Designing a minibinder for a NUDIX hydrolase

The target is a NUDIX family hydrolase from Candidatus Nomurabacteria, or possibly one domain of it: MSSERHQIYSAVYGILRKDNKVFLMRRFNTGYRDGFLTLPAGHIEKDELPRETMLRELREEIGIICNPESIIGVHAMHRMSGSDRTYVDYYFEISKYEGEPENKEPGKCDQIGWYDEKNLPENTLLHIKTVLGFIKNKIPISGMRKMD

The starting design is a 70-residue minibinder: SGARLEGLEYLSLKAAKKALRNFKKNLKLNMKDKEIADEYRSMIKQAKEQIQLKEDAGITEADDGDDDDQ

Here is the predicted structure of the unmutated complex.
């Protein structure tokens, strides 16, 4: 048996804003942090670059279409989650898009909406709240690890 | 329990103090969830350490070139 190298997952997160509000989706029936609000997000697949993933996830999850030039990289977080997975999370601001967001994944999401970014609900994922603060302060890279 | 957060060290003194206020607010909102509350408690400690380091180095809020409050 060969030795295993530490493996890392890659994910993208999309930030849509409207009138000082940010678009969030509530996790449902996923097994982790269900009932918590998160950004539209998904894993980067084999042979995808991060902006390609973001375009695909926005279409698949919420039915919006945007030009690749509207997908603007603003932050990355190296995150060691409590599920023994390590992620590099890429965050993109979506400056312009066509369509109105809708819930196209009702098996994994049971609520969508626009939330005041200055007063996010208590059930917003901790790393999402944290990264939004870093983005506001123009910090491009962060890390988060759970401690025992 | 708790969380190690990397990135606070890059904030200005003014931004670090704002982050500390936000972490304290979120701790109060999450007191019933022990895991989440412990994460905020550890981030509060880290923010306080960064503020102290900056003040010990002679950094002031007047050195902050931008104010995001509009």

Every structure and binding effect described here is a computed prediction, and none has been measured.

Is the K25→Y variant predicted to bind more strongly or more weakly than the reference, our best design so far, which for now is the starting one? Much more weakly. K25, in the binder's first helix, hydrogen-bonds to N119 in a target loop, while tyrosine finds no lasting partner. The flexible lysine probably reaches a polar site that a stiff ring cannot. We keep K25.

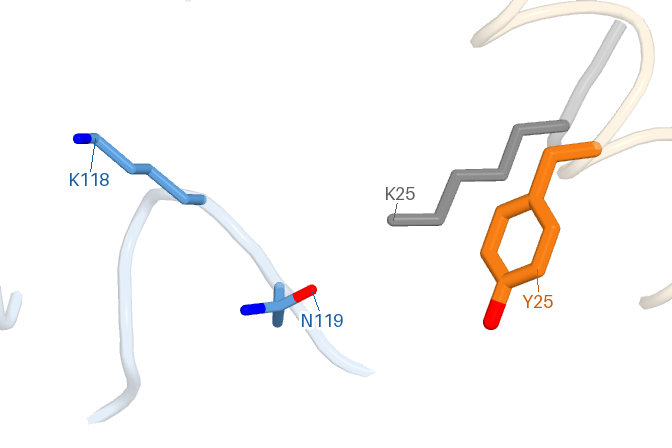
K25→Y beside target K118 and N119, with the old side chain gray, the new one orange and target residues blue. These views use one predicted model apiece and draw its polar contacts as dashes; the text goes by what most predictions agree on, which may be fewer bonds.

Does N30→S, in the same helix, compromise recognition of the target? No, predicted recognition is about the same. Asparagine only grazes target E122, so little seems to be lost when the shorter serine gives up that contact. The reference is unchanged.

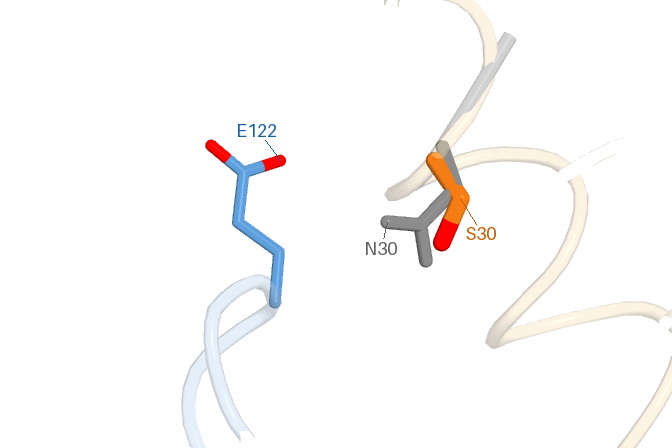
N30→S beside target E122.

Should we expect S1→Q to keep, gain or lose binding? It is likely to keep it. The binder's first residue forms a backbone hydrogen bond with target M147, and with glutamine it bonds to D148 too. Binder R4 also no longer sits close to the like-charged target R145. Neither change brings a clear benefit, so S1 stays.

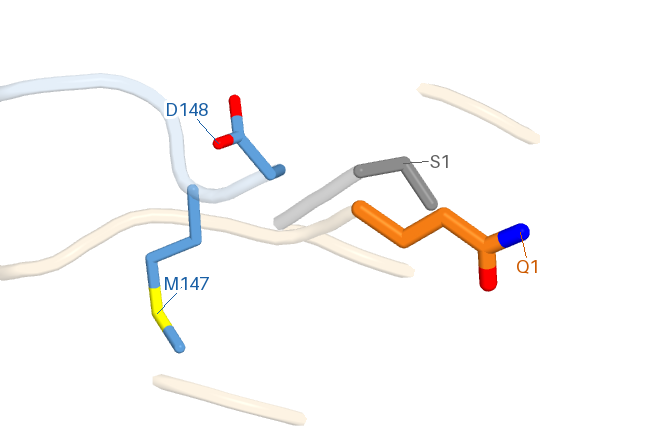
S1→Q beside target M147 and D148.

If we make E39→Q, do we lose affinity? No, we are predicted to gain it. In the binder's second helix, E39 rests against target L126 and forms a salt bridge with target K146. Glutamine keeps the leucine contact and gives up the bridge. A plausible reading is that a charge is costly to shield from water beside a hydrophobic residue, so a neutral side chain of the same length suits the site better. This variant becomes the reference.

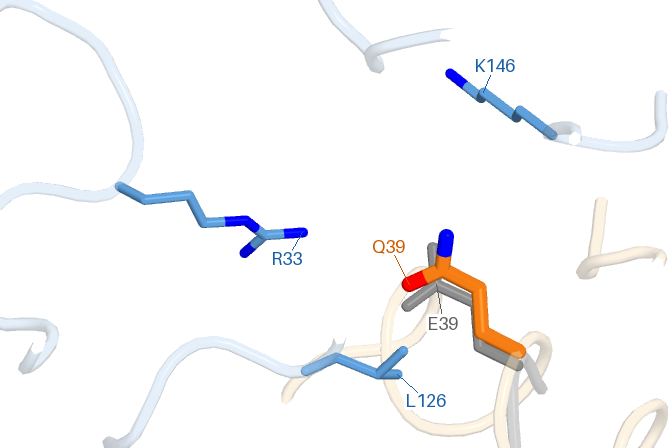
E39→Q among target R33, L126 and K146.

Which better describes A3→V: a stronger binder than the reference, or a weaker one? Neither, as predicted binding is about equal. In the binder's strand, alanine brushes target M144, R145 and M147, while valine sits firmly against the first two. However, binder L5 loses its contact with M144, and binder E35 its salt bridge with target K146. Gains and losses may cancel, and we keep A3.

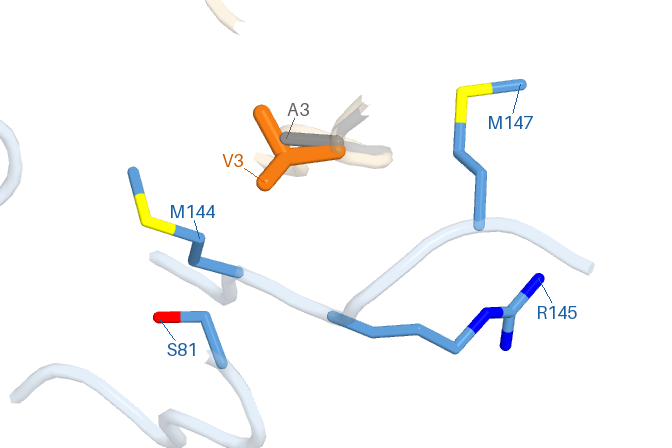
A3→V with target S81, M144, R145 and M147.

Does N30→R compromise recognition? Yes, predicted recognition suffers. Where asparagine skims target E122, arginine lies against both E122 and target F36. The binder's tail also gains contacts, D68 with target K136 and D69 through a salt bridge with target K118. These additions do not explain the decline, but they show that more contacts need not make a better design. N30 stays.

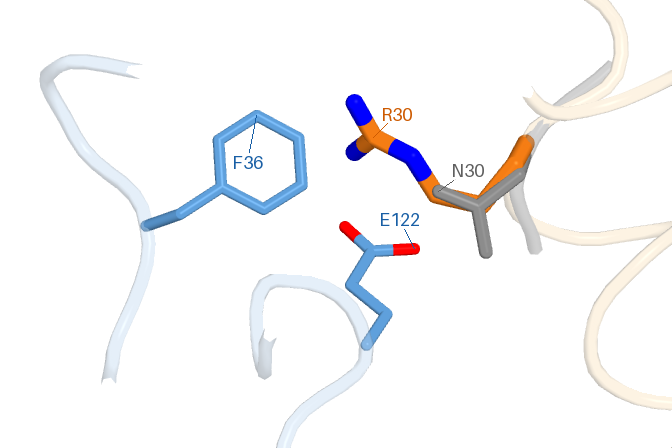
N30→R with target F36 and E122.

Is S1→K expected to keep, gain or lose binding? It should keep it. In the present reference, S1 makes only glancing contact with target M147 and D148, whereas lysine forms backbone hydrogen bonds with both. As with glutamine, extra bonds at this presumably mobile chain end seem to count for little. The swap is not carried forward.

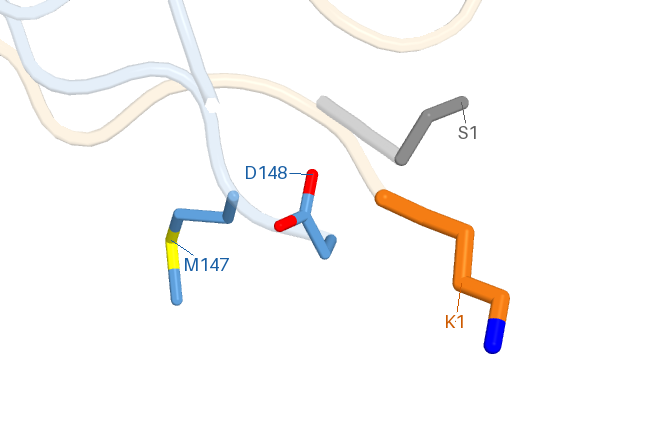
S1→K beside target M147 and D148.

Does making Y40→W cost us affinity? No, predicted affinity rises. Tyrosine in the binder's second helix leans on target L126, and tryptophan spans both L126 and K129. Its broader ring probably covers more of the nonpolar surface of this target helix, including the lysine's hydrocarbon stem. Binder N30 also gains a hydrogen bond to the backbone of target E122. The new reference carries Q39 and W40.

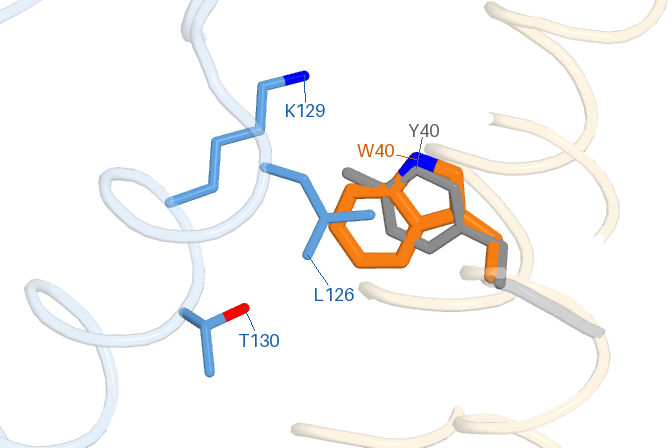
Y40→W with target L126, K129 and T130.

Is E6→S a stronger or a weaker binder than the reference? A much weaker one, by prediction. E6, in the binder's strand, pairs backbone to backbone with target G143 and also lies against it. Serine keeps the pairing and adds a hydrogen bond to the glycine's backbone, but the snug contact goes, as does binder N30's bond to target E122. Glycine has no side chain, so serine may be too short to cover the surface it leaves open. We keep E6.

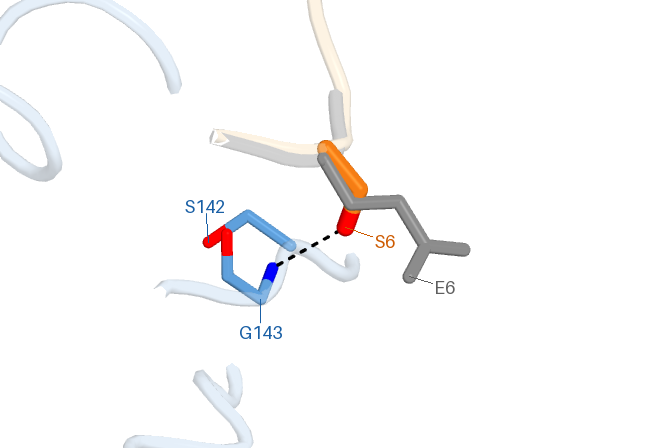
E6→S beside target S142 and G143.

Does the binder swap D33→E compromise recognition? Yes, recognition is predicted to weaken. From the loop between the binder's helices, D33 forms a salt bridge with target R33, which glutamate hardly reaches. The charge is identical, so the extra carbon probably puts the acidic group out of position. D33 stays.

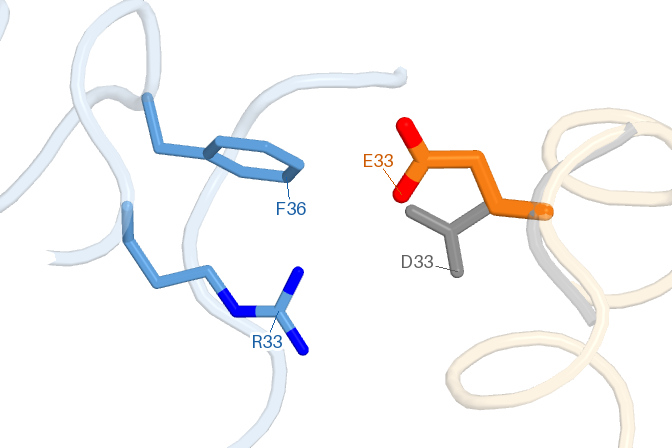
Binder D33→E with target R33 and F36.

With K25→N, Q39→D and D67→S together, should binding hold, rise or fall? It is predicted to fall. Asparagine at 25 loses the hydrogen bond to target N119. Aspartate at 39 still touches target L126 and restores the salt bridge to K146, while tail position 67 has no stable contact either way. The first two changes echo earlier rounds, but this one cannot separate their effects. None is kept.

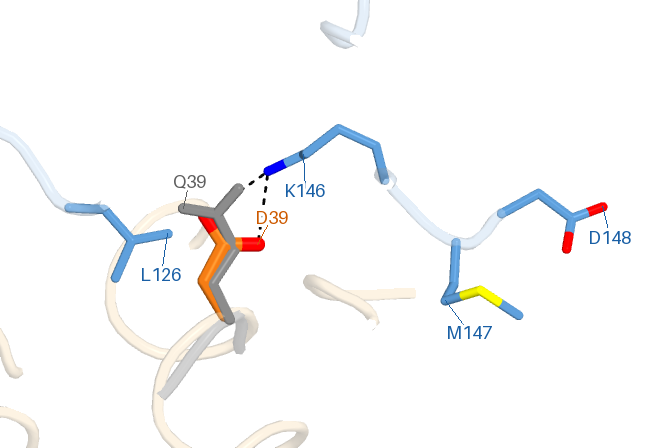
Q39→D with target L126, K146, M147 and D148.

If we make Q39→N, do we lose affinity? Yes, predicted affinity falls. Both amides touch target L126, so the contacts alone do not account for the difference. Asparagine is one carbon shorter and may fit less closely, which suggests that position 39 needs length as well as neutrality. We keep Q39.

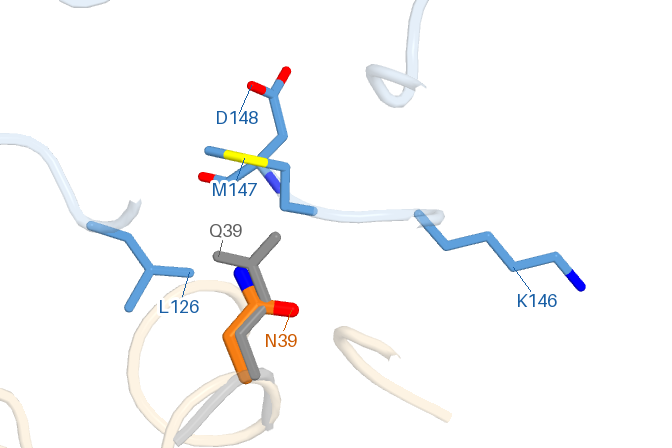
Q39→N with target L126, K146, M147 and D148.

Do R4→V, E6→R and A15→P together make a stronger binder or a weaker one? A far weaker one is predicted, and it cannot be placed reliably on the target. In the reference, R4 and E6 pair with the target strand at R145 and G143, and A15 lightly meets target N137. Proline lacks a backbone NH and could disrupt the binder's first helix, but either strand swap might also be responsible. The reference stands.

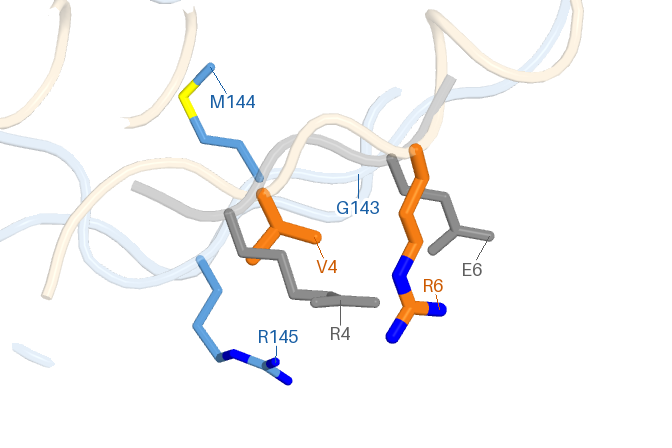
R4→V and E6→R overlaid on the earlier pose, with target G143, M144 and R145.

Does combining L11→R, K18→H and K25→A compromise recognition? Yes, severely in the prediction, which leaves the binder's position uncertain. L11, in a binder loop, normally nestles against target N137 and I139, K18 sits near the like-charged target K136, and K25 bonds to target N119. Putting a charge on a hydrophobic contact and removing the lysine's bonding group are both plausible causes, though neither is isolated. All three swaps are dropped.

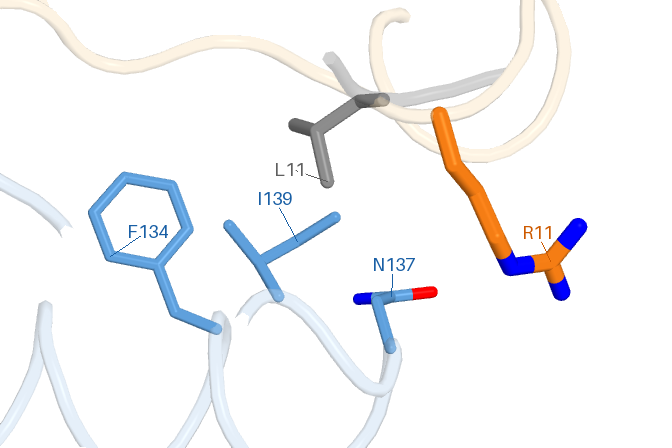
L11→R overlaid on the earlier pose, with target F134, N137 and I139.

Would we expect D69→E to keep, gain or lose binding? It is likely to keep it. Neither acid has a persistent target partner in the binder's tail. Unlike at binder position 33, there seems to be no precise geometry for an extra carbon to upset. The reference keeps D69.

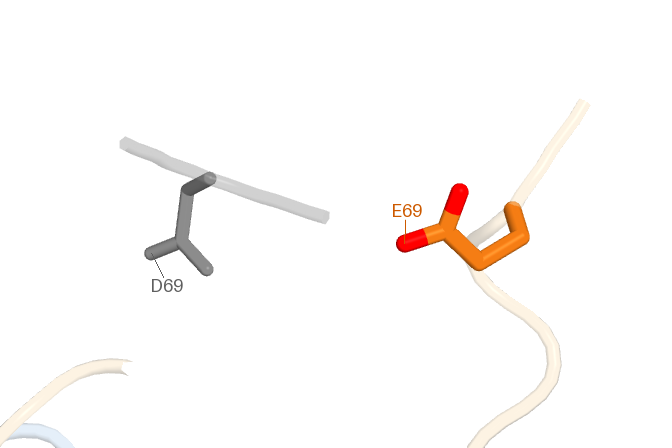
D69→E with the old binder overlaid on the new pose and no target residue near enough to draw.

If we make A3→W, L11→F and Q39→R, do we lose affinity? Yes, predicted affinity drops. Tryptophan turns alanine's light touch into firm contact with target M144, R145 and K146, and phenylalanine adds target F134 to leucine's partners. Binder W40 and M43 both gain target T130, and M43 also gains M144. Arginine at 39 keeps target L126 but brings a positive charge near target R33. That repulsion may outweigh the added contacts, although no single swap can be blamed. We keep none.

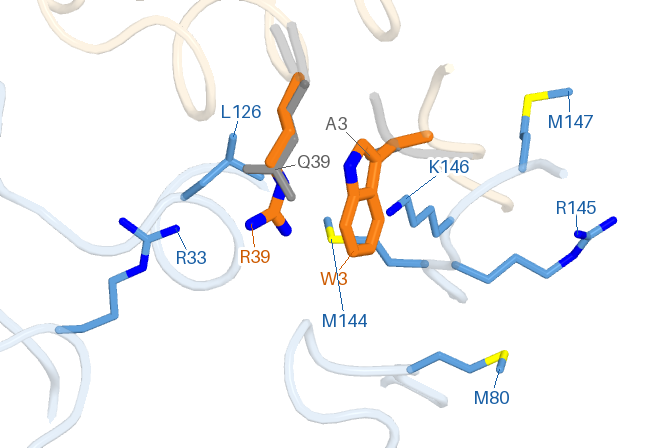
A3→W and Q39→R with target R33, M80, L126, M144, R145, K146 and M147.

Which describes the variant with E6→R, L8→I and D67→A: stronger than the reference, or weaker? Far weaker in predicted binding, with no dependable placement on the target. In the reference, E6 covers target G143 and the loop residue L8 rests on target F134, while D67 has no regular partner. E6→R has now appeared in two such variants, which makes it a suspect, but isoleucine's different branching could also spoil the fit. The reference is unchanged.

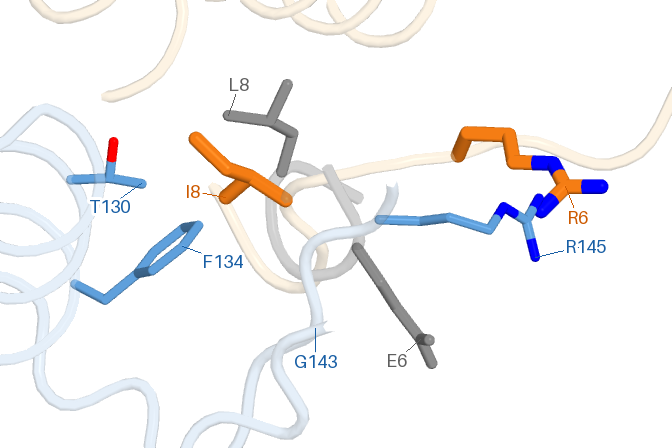
E6→R and L8→I overlaid on the earlier pose, with target T130, F134, G143 and R145.

Do S1→Y, R4→E and A19→M together compromise recognition? No, predicted recognition improves. Glutamate at 4 keeps the backbone pairing with target R145, replaces a like-charge encounter with a salt bridge, and also contacts target M147. In the first helix, methionine reaches target G133 and F134, where alanine had no stable contact. Tyrosine at 1 only brushes target M147 and D148. Binder L11 also gains F134, and A15 settles against target N137. Charge matching and hydrophobic filling are both plausible contributors, but the credit belongs to the set, which enters the reference whole.

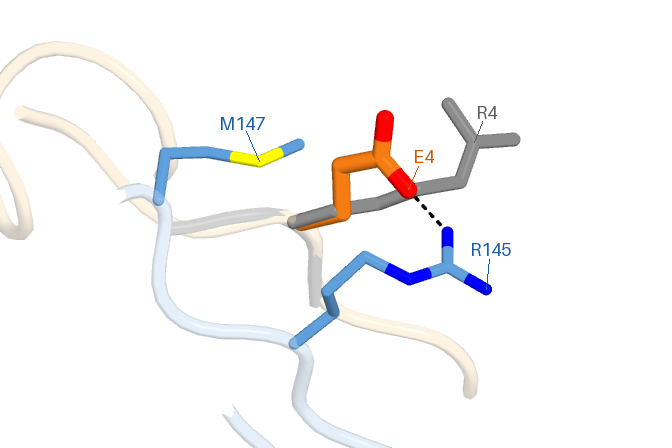
R4→E with target R145 and M147.

Is A3→G expected to keep, gain or lose binding? It is likely to lose a great deal. Alanine only skims target R145, K146 and M147, while glycine makes a backbone hydrogen bond to R145. Binder Q39 and M43 gain contact with M147, and M43 with target T130. But binder G2 loses its backbone bond to M147, E4 its salt bridge to R145, and A15 its contact with target N137. Glycine's flexibility probably loosens the strand, so A3 stays.

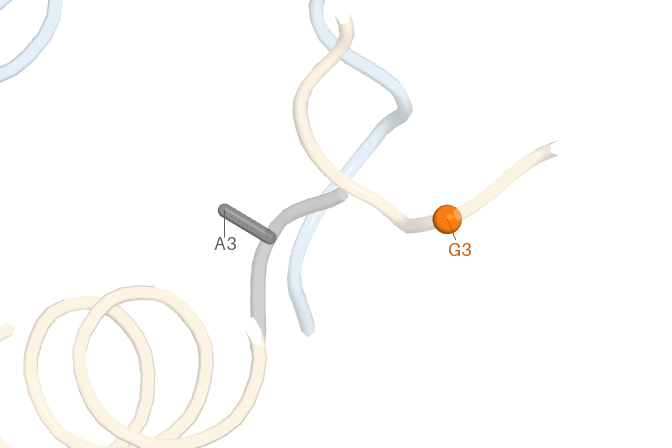
A3→G with the old binder overlaid on the new pose and no target residue near enough to draw.

The best design overall carries S1→Y, R4→E, A19→M, E39→Q and Y40→W. It is predicted to bind far better than the start, with a confidently modelled interface.

Its sequence is: YGAELEGLEYLSLKAAKKMLRNFKKNLKLNMKDKEIADQWRSMIKQAKEQIQLKEDAGITEADDGDDDDQ

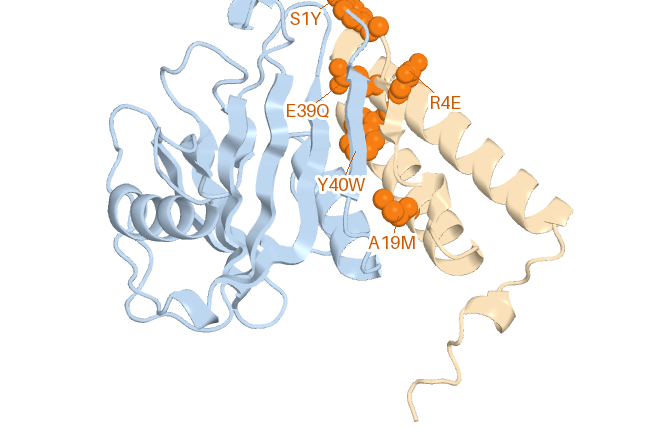
The final complex, with the target pale blue, the binder pale orange and side chains that differ from the start as orange spheres.

What does this target want from a binder? The predictions favor backbone pairing of binder G2, E4 and E6 with target M147, R145 and G143. Alanine or valine works at position 3, and glutamate at 6 does much better than serine. Binder L5, L8, L11 and M19 supply hydrophobic side chains around target F134, with Y10 against target I139. E4 and M19 look well suited, though they were tested only together and with Y1. Around target L126, the predictions favor a long neutral amide at binder position 39 and a broad aromatic ring at 40, alongside M43. At the polar edges, they favor binder K25 reaching target N119 and binder D33 meeting target R33.

The predictions argue against glycine at binder position 3, serine at 6, tyrosine at 25, arginine at 30, glutamate at 33, and shorter or charged side chains at 39. The single swaps tried at positions 1 and 69 make little difference. Across these rounds, an added contact or salt bridge is a weaker guide than how well a side chain's length, shape and charge suit its site.